Side-chain swaps in a minibinder against a DUF4878 protein

The target is a bacterial DUF4878 domain-containing protein: MIKIFFLLFFVCSCMAPEGPEQALRNFINYRFSGDQTREKLLDMSAGNLQAQIEVLDEESFAKIYKVSDIKLKRVKINLKNCNEESCSITYTLSFSTLRKGNEIFRSEVKKIADMVKVDGSWKVSDVTNIKTYIDSKEPITP

The starting design is a 64-residue minibinder: MEKKVIFRRENDGDVSEQVVSVEEEDLELFLRAIRAAIDVSEDDLDIEAEFDIDGDEIRIRYRN

The two are predicted to dock like this:
């Protein structure tokens, strides 16, 4: 009985903290989830990004982050340069912009995320936009 | 009515420019797509006046 209880306890402890790539993916998924709060975005961020989110007024925050007509399609990790305390991740983000459930625009964005480890947890400290491509889902209507 | 939206991005001396045909009714939605793509408020977009030339144009500029 006691040995089984210790095994269950060790299994629960095997839920190691997520690495920097997974932390970035969680941040992106949450950012496009439709259920975002400023408080949770601040909790997932640090440094310059956290400061930028913190100072937005409610109207600007809602326009940027609380967008329910955006559907995340894919996150592709292109390159990682990491050490024990920081990680630079280059990634491509694909999403659609909808009207009444119909895809109107498709977007592909290349970015660099700077990840930092804060109290054992990886946070997004900065995001730099490299390239943005936005196209209409339907071709030119004559 | 379709508009030609010229989206220009300047990033540390690199300039990229993209032309997108957008239905007039979708212009606001296009701005939402830009805000989602580059995480900026509308105050950070420099929207230039439309040209009244054959085929309407809208220029949107992002700096920084």
């Amino acid at each position: 009985m006691i040995k089984i209880f210790f095994l269950l306890f060790f299994v629960c402890s095997c839920m190691a903290p997520e690495g920097p790539e997974q932390a970035l993916r969680n941040f992106i998924n949450y950012r496009f989830s439709g259920d975002q709060t400023r408080e949770k975005l601040l909790d997932m961020s640090a440094g310059n990004l956290q400061a930028q989110i913190e100072v937005l007024d409610e109207e600007s925050f809602a326009k940027i982050y609380k967008v329910s007509d955006i559907k995340l399609k894919r996150v592709k990790i292109n390159l990682k340069n990491c050490n024990e305390e920081s990680c630079s991740i280059t990634y491509t983000l694909s999403f659609s912009t909808l009207r009444k459930g119909n895809e109107i625009f498709r977007s592909e964005v290349k970015k660099i995320a700077d990840m930092v480890k804060v109290d054992g947890s990886w946070k997004v400290s900065d995001v730099t936009n490299i390239k943005t491509y936005i196209d209409s889902k339907e071709p030119i209507t004559p | 009515m379709e508009k030609k939206v010229i989206f220009r991005r300047e990033n540390d001396g690199d300039v990229s420019e993209q032309v997108v045909s957008v239905e007039e009714e979708d212009l606001e939605l296009f701005l939402r797509a830009i805000r989602a793509a580059i995480d900026v408020s509308e105050d950070d977009l420099d929207i230039e006046a439309e040209f009244d030339i054959d085929g309407d144009e809208i220029r949107i500029r992002y700096r920084n």

The binder lays its helix across the target's sheet, with L29, F30, A33, A36 and A37 covering a patch that includes target F95, T97, F105 and I134. Binder Q18 hydrogen-bonds to the backbone of target I134. Acidic loops flank the helix: binder E25 and D26 pair with target R99, and binder D39 with target R31 and K111.

All structures and binding outcomes here are computed predictions, not measurements. Each variant is compared with the baseline, the best design so far, and every swap is in the binder.

Problem: What does E25K+D26Q do in the loop before the helix?

Solution: It is expected to reduce affinity sharply. Both original acids form salt bridges with target R99, and the variant has no reliable placement on the target. Removing two negative charges and adding a positive one beside that arginine is a plausible cause.

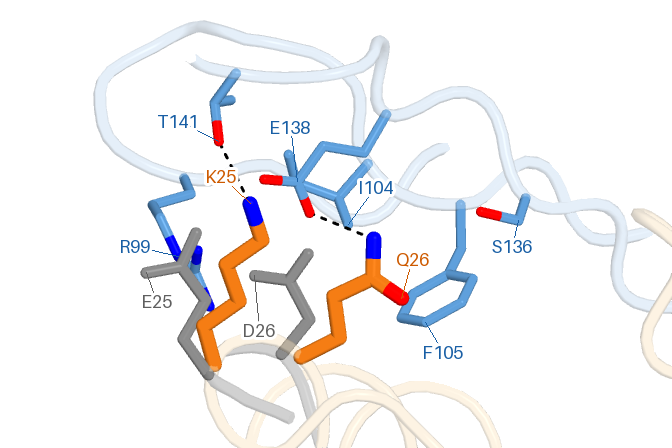
E25K+D26Q near target R99, I104 and F105, with old side chains gray, new ones orange and target residues blue. Here and below, any dashes link polar atoms that lie close in one sampled model; some don't hold up in repeat predictions, and the text doesn't count them.

Problem: How does S41M fare in the loop after the helix?

Solution: Predicted affinity falls. The serine only grazes target S60 and I64, while the methionine makes a backbone hydrogen bond to target Q52, and binder V40 gains packing. These added contacts do not explain the loss.

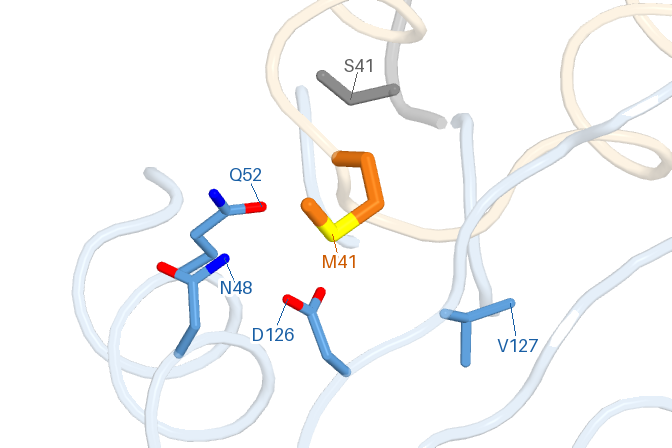
S41M near target Q52 and V127, with the old binder overlaid on the new pose.

Problem: What comes of D26N+A49R, in the loop before the helix and the third strand?

Solution: The pair is expected to enhance affinity and becomes the baseline. N26 gives up the salt bridge to target R99 but stays against target I104 and F105, while position 49 has no lasting contact before or after. Binder R35 and S41 gain contacts elsewhere, and neither swap can be credited alone.

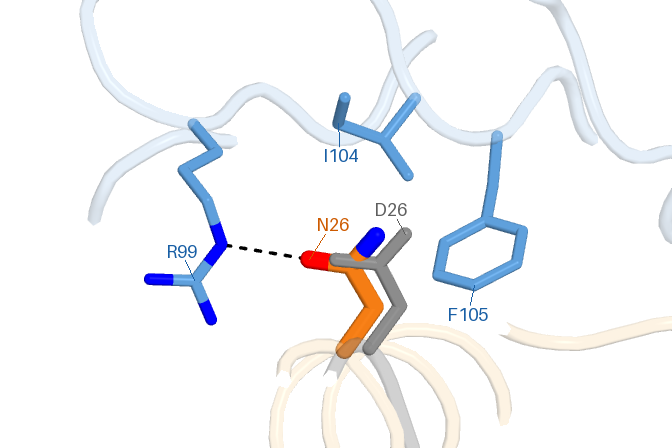
D26N beside target R99, I104 and F105.

Problem: What about E23R+R35I, in the second strand and the helix?

Solution: Modelled affinity rises, and both swaps are kept. Where E23 had no steady partner, R23 forms a salt bridge with target E138 and a hydrogen bond with target T141. I35 trades contacts with target K63 for nonpolar packing against target I64. Either the charge match or the hydrophobic contact could be responsible.

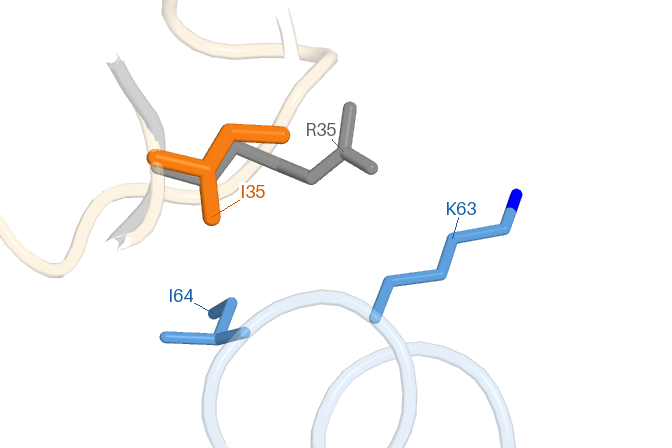
R35I beside target K63 and I64.

Problem: How does the binder respond to F7A+Q18S in its first two strands?

Solution: This variant is expected to reduce affinity. Alanine loses the ring's contact with target T132, and serine loses the glutamine's packing and its hydrogen bond to the target I134 backbone. Both replacements seem too short to reach across.

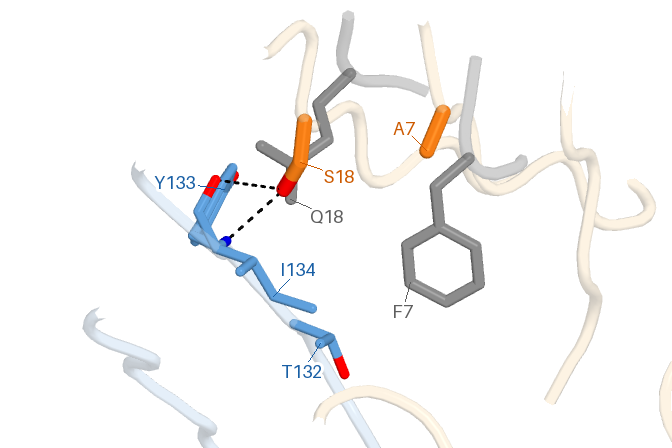
F7A+Q18S opposite target T132, Y133 and I134.

Problem: What follows from V20D+D39M, in the second strand and the loop after the helix?

Solution: Binding is predicted to weaken. Position 20 only skims the target either way. M39 rests against target R31, Y65 and V127, which may not repay the lost salt bridges to target R31 and K111.

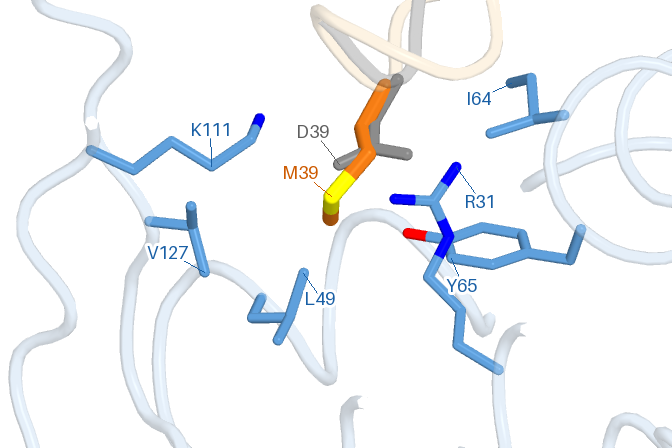
D39M among target R31, Y65, K111 and V127.

Problem: What does A36V do in the helix?

Solution: Expected affinity is about the same, so the baseline stands. Valine keeps alanine's contacts with target I70 and F95 and adds target F32 and V67, while binder A33 loses target T97. The hydrophobic pocket apparently accepts the extra bulk without rewarding it.

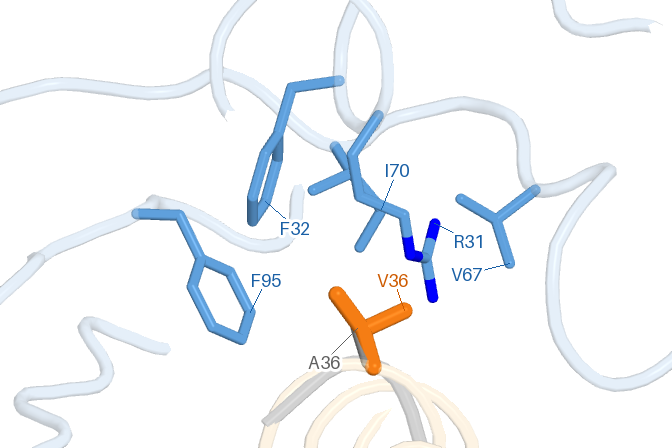
A36V among target F32, V67, I70 and F95.

Problem: How does N26D+L29M play out around the start of the helix?

Solution: It is expected to reduce affinity. D26 restores the salt bridge to target R99 but loses asparagine's hydrogen bond to target E138, an acid it may repel. M29 reaches target D69 and leaves target F105, possibly a poorer fit than leucine's.

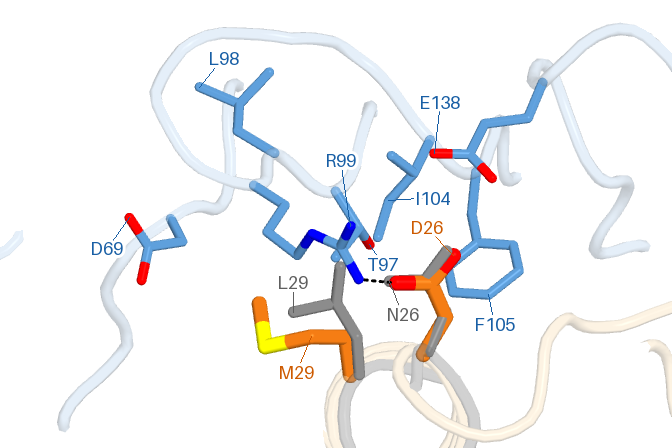
N26D+L29M near target D69, R99, F105 and E138.

Problem: What happens with R9Q+N26V, in the first strand and the loop before the helix?

Solution: Predicted affinity hardly moves, and neither swap is kept. Q9 hydrogen-bonds to target T132, which arginine only brushed, while V26 loses the hydrogen bonds to target R99 and E138. A gain and a loss may be cancelling.

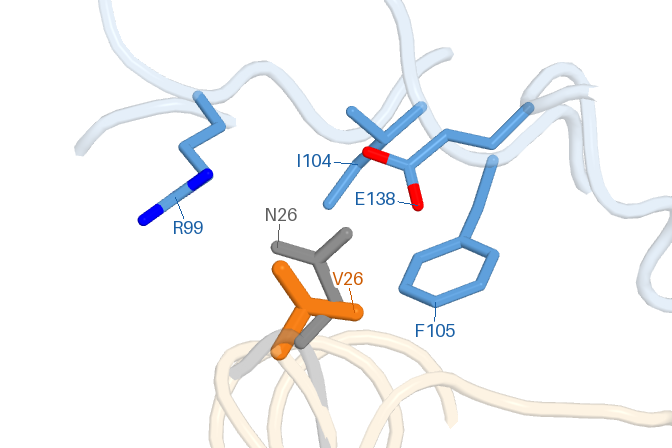
N26V beside target R99, I104, F105 and E138.

Problem: What is the effect of E28D+I38L, at opposite ends of the helix?

Solution: Together they are expected to enhance affinity, and both join the baseline. Unlike E28, the shorter D28 forms a salt bridge with target R99. L38 keeps the packing and backbone hydrogen bond with target N129 but lets go of target T132. The new charge pair is a tempting explanation, though no variant isolates it.

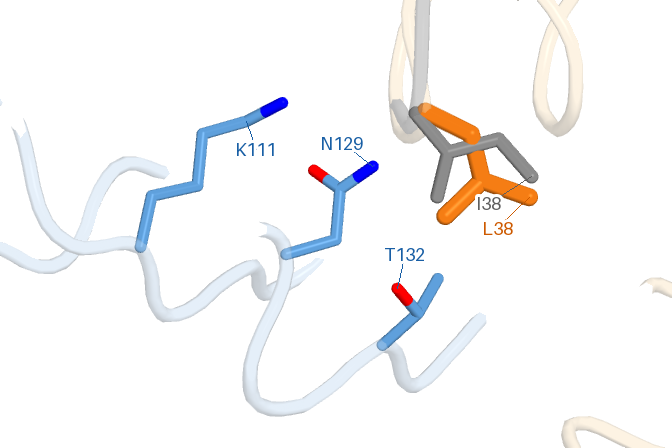
I38L near target K111, N129 and T132.

Problem: How does A36V behave on this baseline?

Solution: Computed affinity is again essentially unchanged, and alanine stays. Valine once more adds target F32 and V67 to its neighbours, while binder D39 loses touch with target Y65. More contacts need not mean a better design.

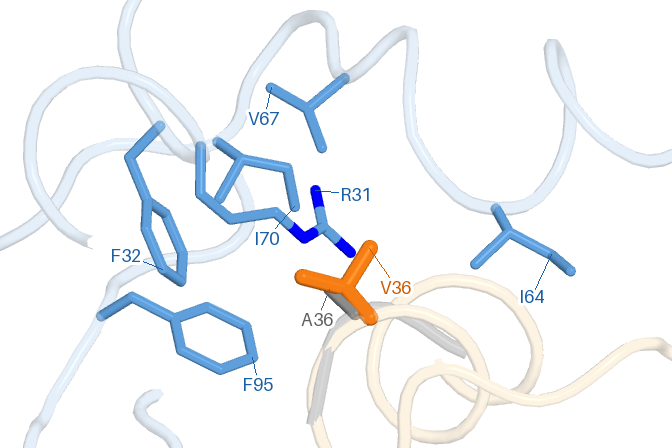
A36V surrounded by target F32, V67, I70 and F95.

Problem: What does S21T+R23Y do to the second strand?

Solution: Predicted binding holds level, so the baseline remains. Position 21 stays at the fringe of the interface. Tyrosine lies against target E138 as arginine did and hydrogen-bonds to the target P139 backbone, suggesting that position 23 can manage without a positive charge.

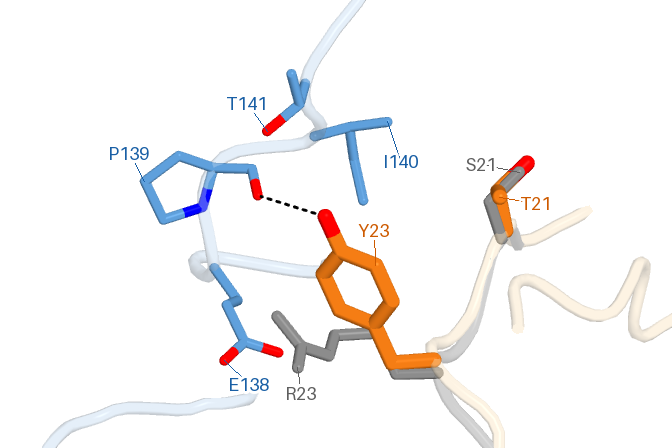
S21T+R23Y near target E138, P139 and I140.

Problem: Where does F30Y+A37V, within the helix, lead?

Solution: Reduced affinity is expected. Y30 still meets target F105 and I134, and V37 still meets target F95 and K111, but binder F7 and A33 lose target I134 as binder I34 gains it. Added bulk may disturb how the helix sits, though the contacts give no clear cause.

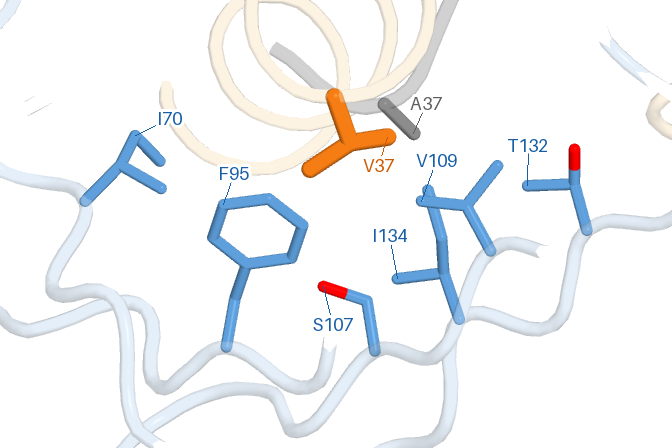
A37V near target F95, V109 and T132.

Problem: How about S21Q+R23F in the second strand?

Solution: A large drop in affinity is predicted. The old residues grazed target S136 and lay against target E138, whereas neither new one holds a contact. The binder shifts, and its Q18 loses the bond to target I134. Since tyrosine is tolerated at position 23, an aromatic ring alone is an unlikely explanation.

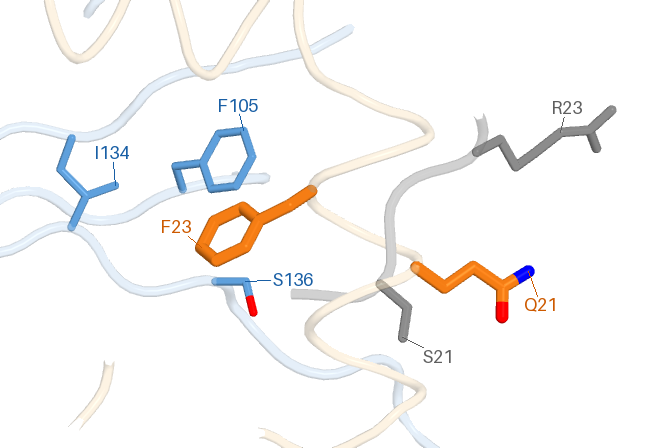
S21Q+R23F with target F105, I134 and S136, the old binder overlaid on the new pose.

Problem: What does R9E do in the first strand?

Solution: This single swap is expected to enhance affinity and is carried forward. Arginine simply rested on target T132. Glutamate hydrogen-bonds to that residue's backbone and side chain and lies against target K131, while binder N11 and Q18 gain bonds to the target backbone. A hydrogen-bond acceptor seems to suit this spot, as Q9 made similar bonds, and the nearby lysine may favor a negative one.

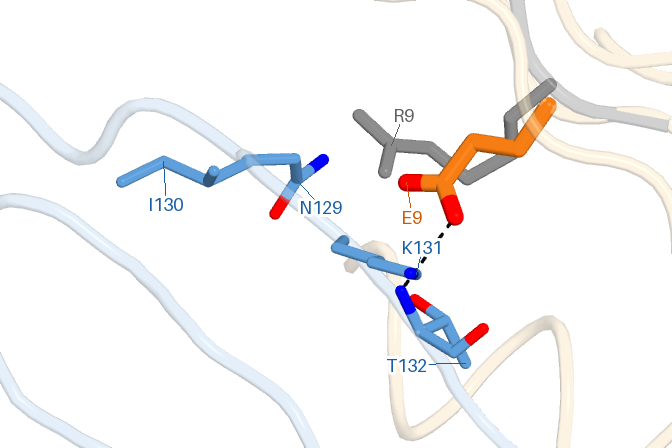
R9E beside target K131 and T132.

Problem: What results from N11H+Q18L in the first two strands?

Solution: The pair is expected to reduce affinity greatly and is not kept. The original amides hydrogen-bond to the backbone of target I130, T132 and I134. Histidine only brushes target I130, leucine makes no lasting contact, and binder E9 loses its bonds too, suggesting that these polar contacts support one another.

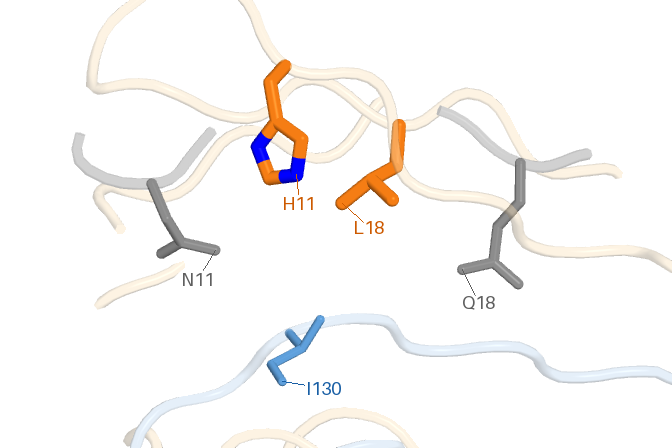
N11H+Q18L with target I130, the old binder overlaid on the new pose.

The best design carries R9E+E23R+D26N+E28D+R35I+I38L+A49R. It has a confidently modelled interface and is expected to bind far better than the start.

Its sequence is: MEKKVIFREENDGDVSEQVVSVREENLDLFLRAIIAALDVSEDDLDIEREFDIDGDEIRIRYRN

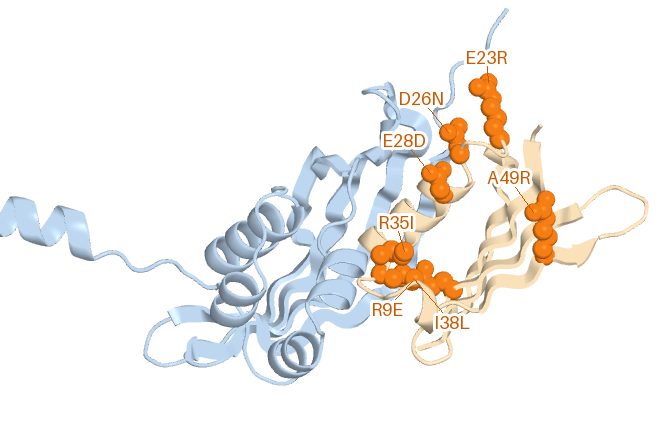
The final complex, with the target pale blue, the binder pale orange and changed side chains as orange spheres.

The predictions favor a binder that lines the target strand from N129 to I134 with hydrogen-bonding side chains: glutamate at binder position 9, the only gain traced to a single swap, and amides at 11 and 18. Along the binder's helix they favor nonpolar L29, F30, I35 and L38, with small residues at 36 and 37 over target F95. Valine at 36 is tolerated but brings no gain.

Around this patch, the favored design matches binder N26 and D28 to target R99, binder D39 to target R31 and K111, and binder R23 to target E138. The changes to avoid, mostly seen in pairs, are removing the amides at 11 and 18, stripping the acids from 25 and 26 together or from 39, enlarging 30 and 37 together, combining Q21 with F23, and placing methionine at 41.